Researcher: The target is a DUF3304 domain-containing protein from Gammaproteobacteria, with this sequence: MCRWLGGCLFLLLAGCSVGESKFLAGNLNGVNHTSAAINYFSVNGYGGANISPHGYGGGMCCAMLPRQWQPGLKLEVEWETDPNPYAKSPPLGSDAFRTFMAKHKTNYKQHSAIVDLPAYEIEKLCSLKVHFLPCNQIKVTTACMAYGQPGYPIKEPLEMKEPAVCPK

The starting design is a 72-residue minibinder: QPTPPDMKGFLEEPNNFAKNELYEVLDEKQYPKSGIRQLDLKDSSGKKIRALLERDKETGQTRVFVKDLDDQ

Backbone model:
Amino acid sequence: MCRWLGGCLFLLLAGCSVGESKFLAGNLNGVNHTSAAINYFSVNGYGGANISPHGYGGGMCCAMLPRQWQPGLKLEVEWETDPNPYAKSPPLGSDAFRTFMAKHKTNYKQHSAIVDLPAYEIEKLCSLKVHFLPCNQIKVTTACMAYGQPGYPIKEPLEMKEPAVCPK
Amino acid sequence: QPTPPDMKGFLEEPNNFAKNELYEVLDEKQYPKSGIRQLDLKDSSGKKIRALLERDKETGQTRVFVKDLDDQ
Repeated sequence: MCRWLGGCLFLLLAGCSVGESKFLAGNLNGVNHTSAAINYFSVNGYGGANISPHGYGGGMCCAMLPRQWQPGLKLEVEWETDPNPYAKSPPLGSDAFRTFMAKHKTNYKQHSAIVDLPAYEIEKLCSLKVHFLPCNQIKVTTACMAYGQPGYPIKEPLEMKEPAVCPK
Repeated sequence: QPTPPDMKGFLEEPNNFAKNELYEVLDEKQYPKSGIRQLDLKDSSGKKIRALLERDKETGQTRVFVKDLDDQ
């Protein structure tokens, strides 16, 4: 029982909420290193923005991260790609556009990956950045710095060469 | 399942929800039939907000709507 610890916050009271939540919410950002558009993505069920090929997206609520990092924490990333995002289409709002989109959507692909949440100290925890790399690879960081700056953990360039056949 | 809150008083947030600020999560509720999640959040100054996260069934994209909880 948390009350028997005689200490409120520092002794973890019964009911175990000592006035601080166990989760923090922040921006969920994405970086798309591929030639496919990302129609949407999610991390542990929380949705992010769409992302153009070789582009940035995000600033949406939310990445939900535990206040205390522990070994073995995972993120489940789900996303949908449009492999032909620049396909020529009829005018918006036309019946021809609706017919085109019905066929175009059949080429969309759904993906998922489970990745480790890199270790962090709460004082150095910032928004979650999700990098979509060729061959359905995912890298993430919570670093308090911008992609492209020295020391940013993910070094892959925004425009990457994509292999014709992905490695096993 | 309970009826989700109405949208009165909510404003849609643009991209860049929190500019690297982290909110303390006070509460979370889910409304699966409507595709809505509700978060009650507190910033570092103690200001409380409610965020509604609405999943668009057609596109799969999420829209975010925010209301101040401390406004009287």

Where do they meet?

Modeller: All the structures and binding outcomes here are computed predictions, not measurements. The binder's first strand pairs with target F23 and A25 through backbone hydrogen bonds. Its other strands cover target Y46, C61 and M64, while its loop around positions 16 to 18 lies against target N27 and G59 to C62.

Researcher: With the starting design as the running best, what does V25->S do?

Modeller: Binder V25, in the first strand, rests against target F23, L24, A25 and M64, and its backbone hydrogen-bonds to S21 and F23. The variant is far inferior by the score and cannot be placed reliably on the target. Serine keeps the same backbone groups, so the likely problem is a small polar side chain in a hydrophobic patch.

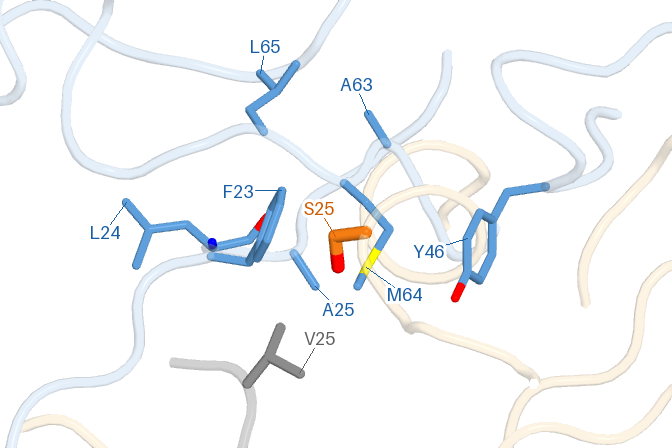
V25->S laid onto the earlier pose, with the old side chain gray, the new one orange, and target residues including F23, L24, A25 and M64 blue. In every panel, a dashed line is a polar contact in that particular model; a bond that most other predictions lack is treated as absent in the text.

Researcher: What about its neighbour, E24->D?

Modeller: Binder E24 touches target S21 and hydrogen-bonds to its backbone. The score is about level, so E24 stays. Aspartate still hydrogen-bonds to S21 and adds a salt bridge to target R67, which suggests that either acid fits.

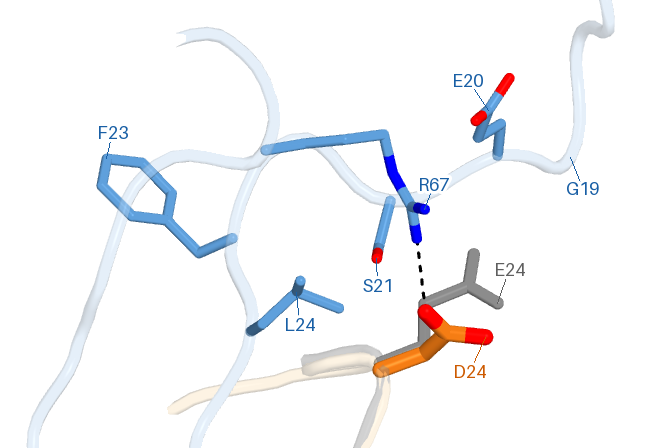
E24->D beside target S21 and R67.

Researcher: How does R37->Y/L39->N fare?

Modeller: Both sit in the binder's second strand, R37 against target G45 and Y46, and L39 against Y46 and M64. By the score this pair is far inferior, and no dependable complex emerges. Asparagine may suit that nonpolar surface poorly, but the loss of arginine could matter too.

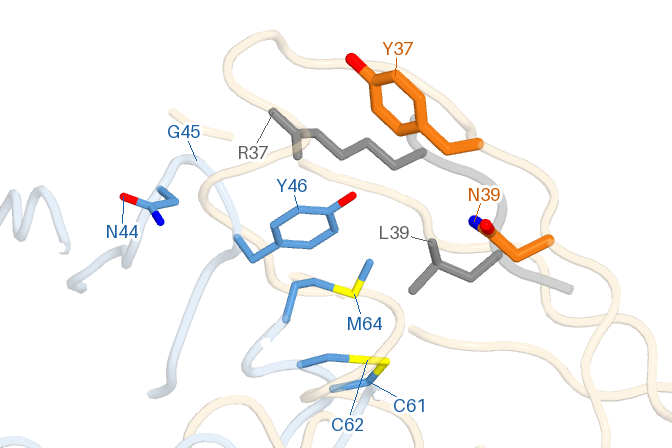
R37->Y/L39->N laid onto the earlier pose, near target G45, Y46 and M64.

Researcher: And L39->R alone?

Modeller: This replaces the same leucine over target Y46 and M64. The result is far inferior by the score, with no trustworthy placement. Here the effect belongs to position 39, probably because a long, charged side chain is hard to accommodate between aromatic and methionine side chains.

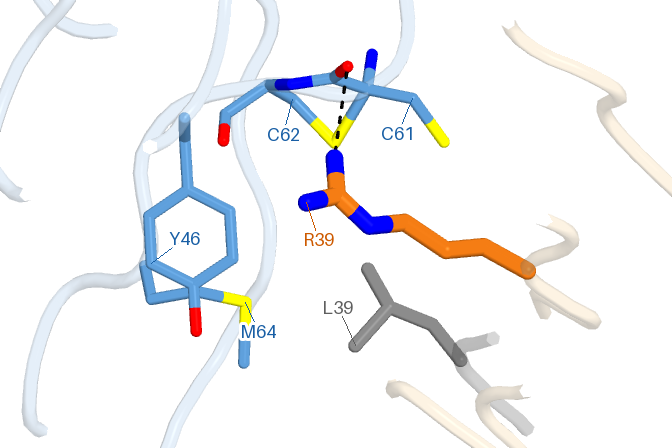
L39->R with target Y46, C61, C62 and M64.

Researcher: What happens with L22->K/R55->K?

Modeller: Binder loop residue L22 contacts target L24 and L125, while R55, in the third strand, only grazes target S42, G45 and G47. This step comes out far inferior by the score, and its arrangement on the target is uncertain. A charge between two leucines is the likelier cause, although the substitutions are not separated.

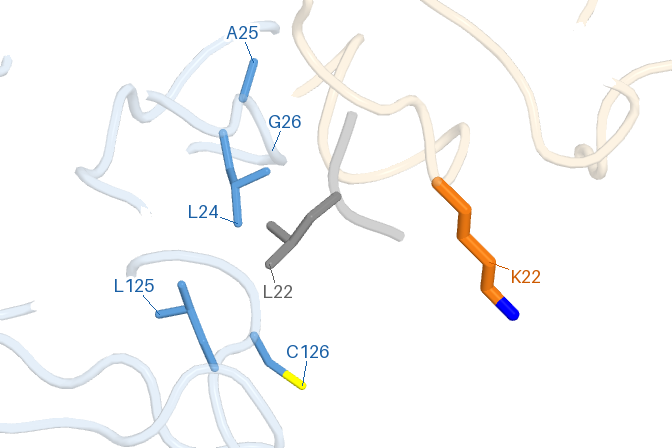
L22->K laid onto the earlier pose, near target L24, L125 and C126.

Researcher: What of Y23->I/R37->L?

Modeller: Binder Y23 pairs its backbone with target A25, and R37 lies against target G45 and Y46. The score marks the variant as far inferior. There is no reliable complex to explain why, and isoleucine could in principle make the same backbone bond. Either substitution may be responsible.

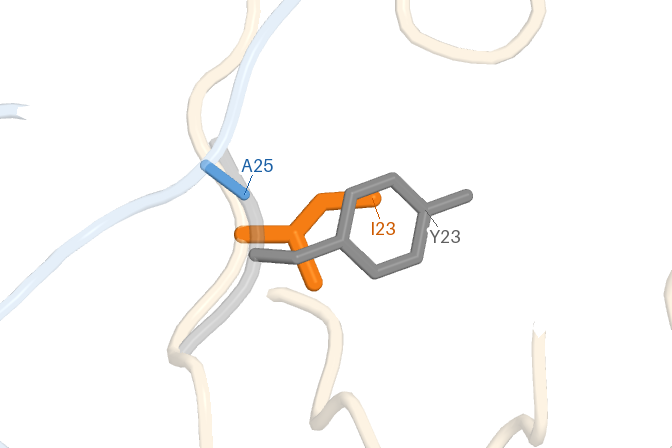
Y23->I beside target A25.

Researcher: How about A18->P/R55->A?

Modeller: The backbone of binder A18 hydrogen-bonds to target N27, and R55 has only its glancing contacts. The score hardly moves, and neither substitution is kept. Proline skims target N29, Y56 and G57, and A55 has no lasting contact. Binder E13, N15 and K19 gain contacts, while F17 and L22 lose some and V25 loses its backbone bond to target F23. These shifts may cancel out.

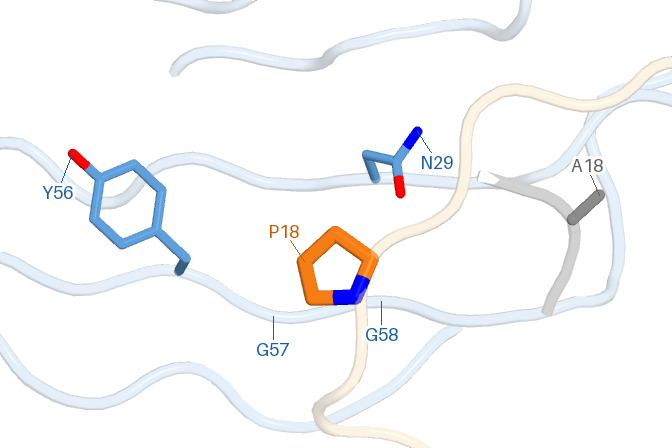
A18->P near target N29, Y56 and G57, with the old binder laid onto the new pose.

Researcher: What does E58->D do?

Modeller: Binder E58, in a loop, forms a salt bridge with target K105. The variant is roughly tied with the running best and is not adopted. The shorter aspartate makes no stable contact, and binder T62 leaves target G47, so the bridge seems to contribute little.

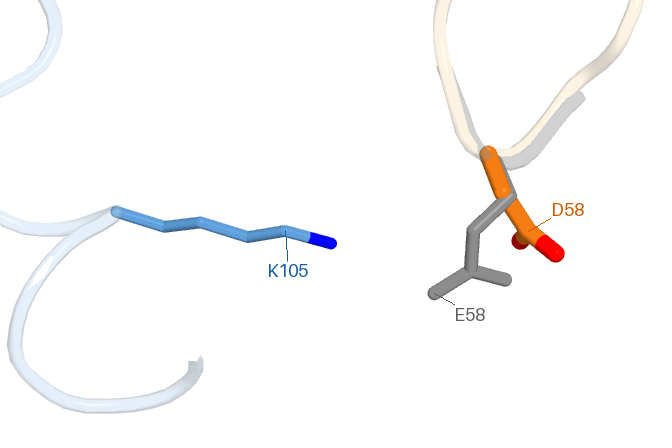
E58->D with target K105.

Researcher: And A18->D/Q61->N?

Modeller: Binder A18 has its backbone bond to target N27. Q61, in the fourth strand, hydrogen-bonds to the backbone of target N39 and touches N50. By the score there is little difference, so the starting design remains the running best. Both new residues merely brush the target. Binder N20 gains a bond to the backbone of target C144 and L22 reaches C126, perhaps offsetting contacts lost at target G45 and Y46.

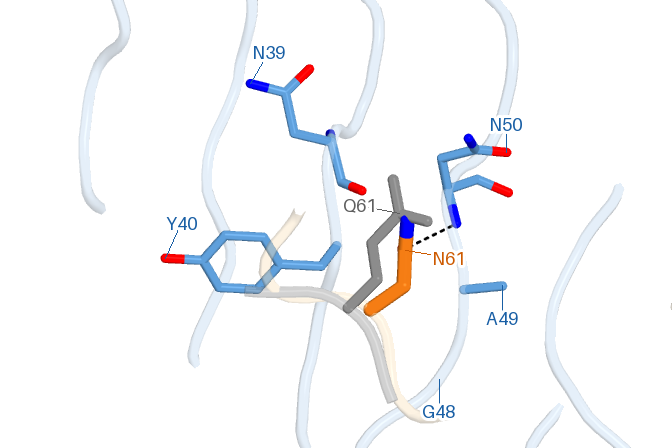
Q61->N near target N39, Y40 and N50.

Researcher: What comes of A18->L/L39->W?

Modeller: These replace the alanine bonded to target N27 and the leucine on target Y46 and M64. The pair is far inferior by the score and has no convincing docked position. Tryptophan may be too bulky for the sensitive position 39, so this says little about leucine at 18.

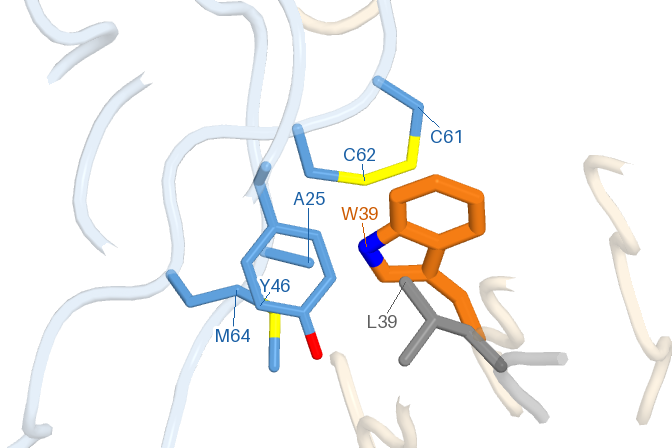
L39->W laid onto the earlier pose, near target Y46, C62 and M64.

Researcher: And A18->M by itself?

Modeller: Binder A18 offers only that backbone bond to target N27. Methionine is superior by the score, and this becomes the running best. M18 settles against target A25, G26, C61 and C62, and the backbone of binder K19 now bonds to N27. Binder N15 also engages target G58 and G59, though T62 loses G47. A flexible, nonpolar side chain probably fills space that alanine cannot reach.

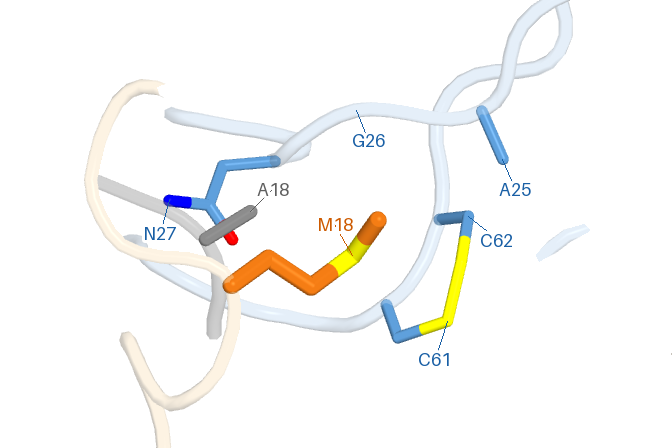
A18->M with target A25, G26, N27, C61 and C62.

Researcher: With M18 in place, what does K19->G do?

Modeller: Binder K19 meets target N27 through its backbone. The score is essentially unchanged, and lysine stays. Glycine keeps that bond, so the side chain appears dispensable. Added contacts from binder N15 to target G58 and from binder L41 to target A25 bring no clear gain.

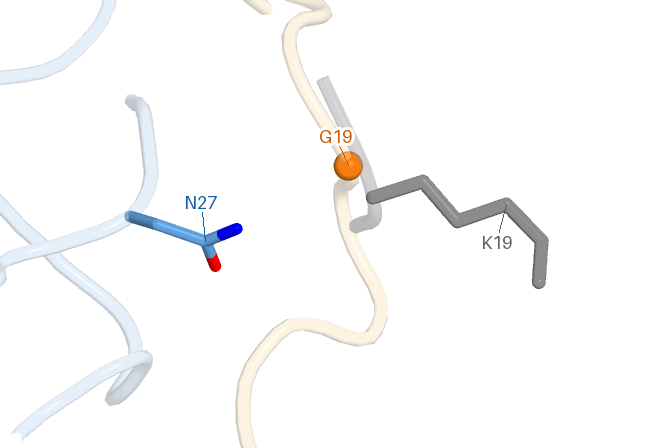
K19->G beside target N27.

Researcher: How does E13->M/N15->M compare?

Modeller: In the binder loop, E13 has no persistent contact, while N15 touches target G59 and hydrogen-bonds to the backbone of G58. By the score the pair is superior, and both substitutions join the running best. M15 lies against target G58 and M60, whereas M13 finds no steady partner. Binder N16 gains a bond to the backbone of target G59, and L39 trades target Y46 for C62. Nonpolar contact with M60 plausibly helps, but the credit cannot be divided.

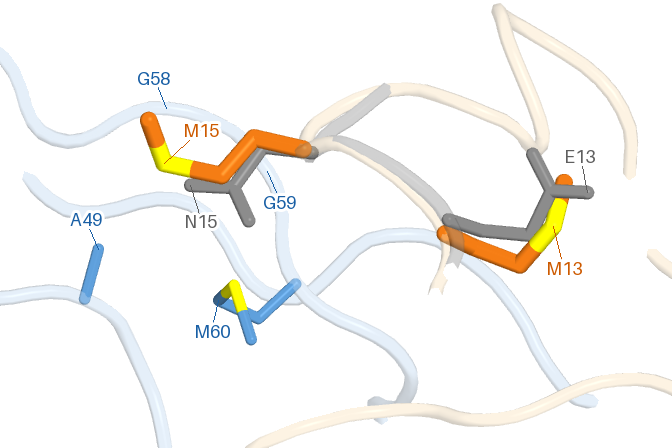
E13->M/N15->M near target G58, G59 and M60.

Researcher: What about L39->I/V64->A?

Modeller: Binder L39 now rests on target C62 and M64, and V64, in the fourth strand, on target C61. This step scores about the same and is not carried forward. I39 contacts target Y46 instead, and A64 has no stable contact. At target C61, binder M13 arrives as F17 leaves. Isoleucine is probably tolerated because it resembles leucine in size and hydrophobicity, unlike asparagine, arginine or tryptophan.

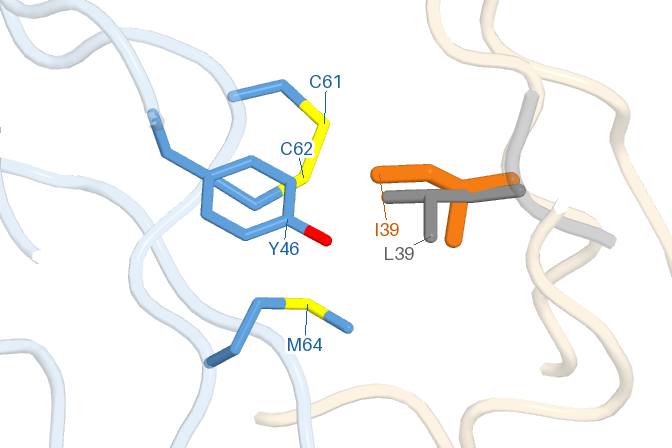
L39->I with target Y46, C61, C62 and M64.

Researcher: And M15->L/T62->Y?

Modeller: In the running best, binder M15 touches target G58 and M60, and T62, in the fourth strand, touches G47 and M60. The variant is inferior by the score. L15 keeps M60 and pairs its backbone with target C61, while Y62 keeps G47 and bonds to the backbone of target G45. However, binder N16 and R37 lose hydrogen bonds to target G59 and Y46 respectively, and M18 loses C62. The new shapes may displace their neighbours, though neither substitution can be singled out.

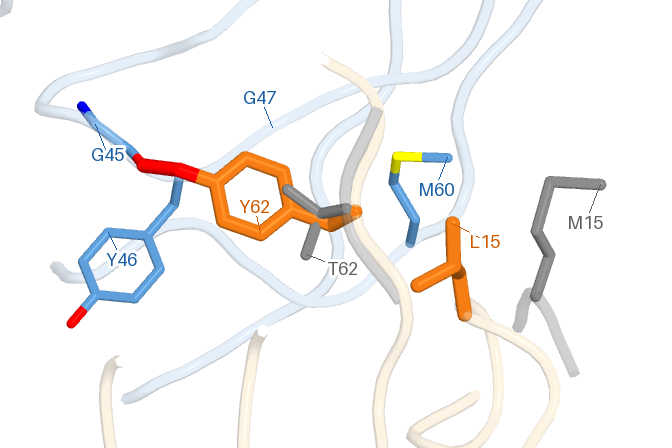
M15->L/T62->Y near target G45, G47 and M60, with the old binder laid onto the new pose.

Researcher: What does Q61->N do on its own?

Modeller: Binder Q61 hydrogen-bonds to the backbone of target N39. The two designs are comparable by the score, so glutamine remains. N61 bonds to the backbone of target N50 and touches A49 and M60, with mixed gains and losses elsewhere. Either amide apparently finds a backbone partner here.

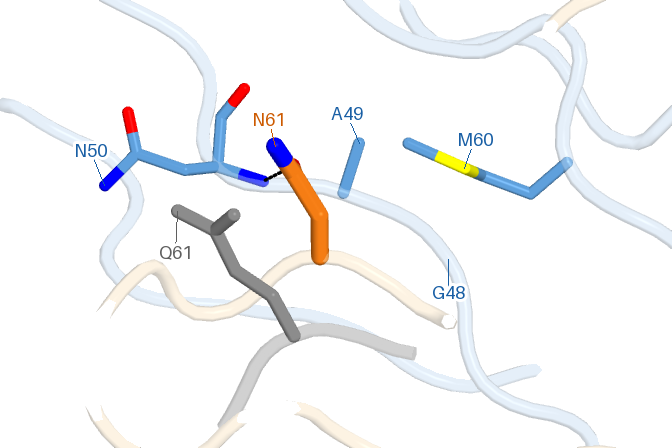
Q61->N near target A49, N50 and M60, with the old binder laid onto the new pose.

Researcher: How does M18->R/Q61->T fare?

Modeller: Binder M18 sits against target A25, G26, C61 and C62, and Q61 bonds to target N39. By the score, the result is far inferior. R18 makes only a backbone bond to target N27, and T61 makes faint contacts. Binder N16 and K19 lose their bonds to target G59 and N27, although N20 reaches target C126 and C144. Losing methionine's packing probably unsettles the loop, but threonine may contribute.

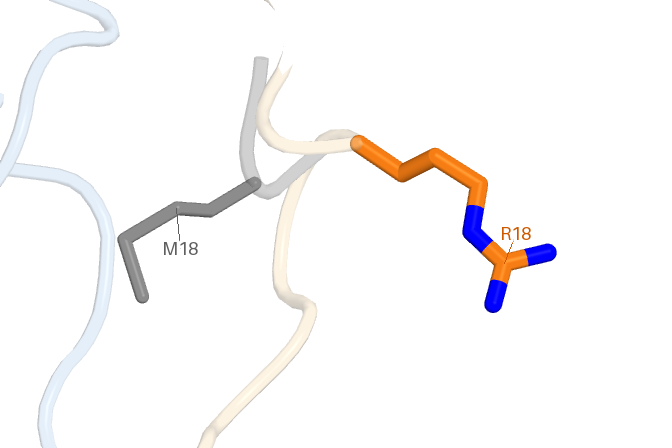
M18->R, with the old binder laid onto the new pose.

Researcher: And M18->D/R55->K?

Modeller: This takes the same methionine from target A25, G26, C61 and C62, and changes an arginine that only skims target F41, S42, G45 and G47. The pair proves inferior by the score. D18 just brushes target N29, and K55 has no lasting contact. Binder N16 loses its bonds to target G59 and F17 leaves C61, while K19 and N20 turn to target C126, S127 and K129. Aspartate is tolerated in place of alanine in the earlier pair, so the likely cost is the missing methionine more than the charge, though R55->K is not isolated.

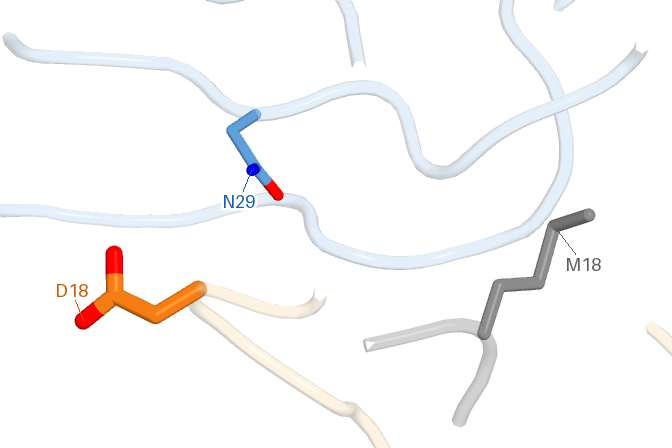
M18->D near target N29, with the old binder laid onto the new pose.

Researcher: Which design is best overall?

Modeller: The one carrying E13->M/N15->M/A18->M. It is far superior to the start by the score, and its interface is predicted with confidence. Its sequence is: QPTPPDMKGFLEMPMNFMKNELYEVLDEKQYPKSGIRQLDLKDSSGKKIRALLERDKETGQTRVFVKDLDDQ

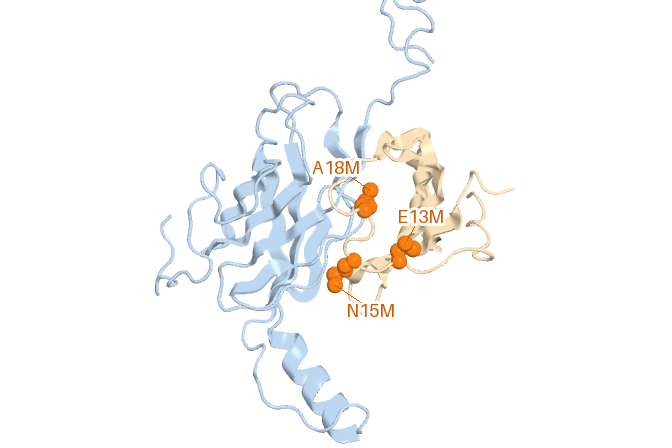
The final complex, with the target pale blue, the binder pale orange and the side chains of E13->M/N15->M/A18->M as orange spheres.

Researcher: What does this target want from a binder?

Modeller: The predictions favor a strand that pairs with target F23 and A25, supported by medium-sized hydrophobic side chains: valine at binder position 25, leucine or isoleucine at 39, and probably leucine at 22. They also favor a loop that hydrogen-bonds to target N27 and G59 and sets methionine 18 against target A25, G26, C61 and C62. Methionine at binder 15, facing target M60, looks useful, though its gain comes together with M13.

Binder positions 19, 24, 58 and 61 accept the single substitutions tried, and gaining or losing a peripheral salt bridge changes little. The predictions most clearly disfavor serine at 25 and arginine at 39. Paired substitutions also caution against a polar or very bulky residue at 39, a charge at 22, replacing binder R37, and giving up M18 for a charged side chain.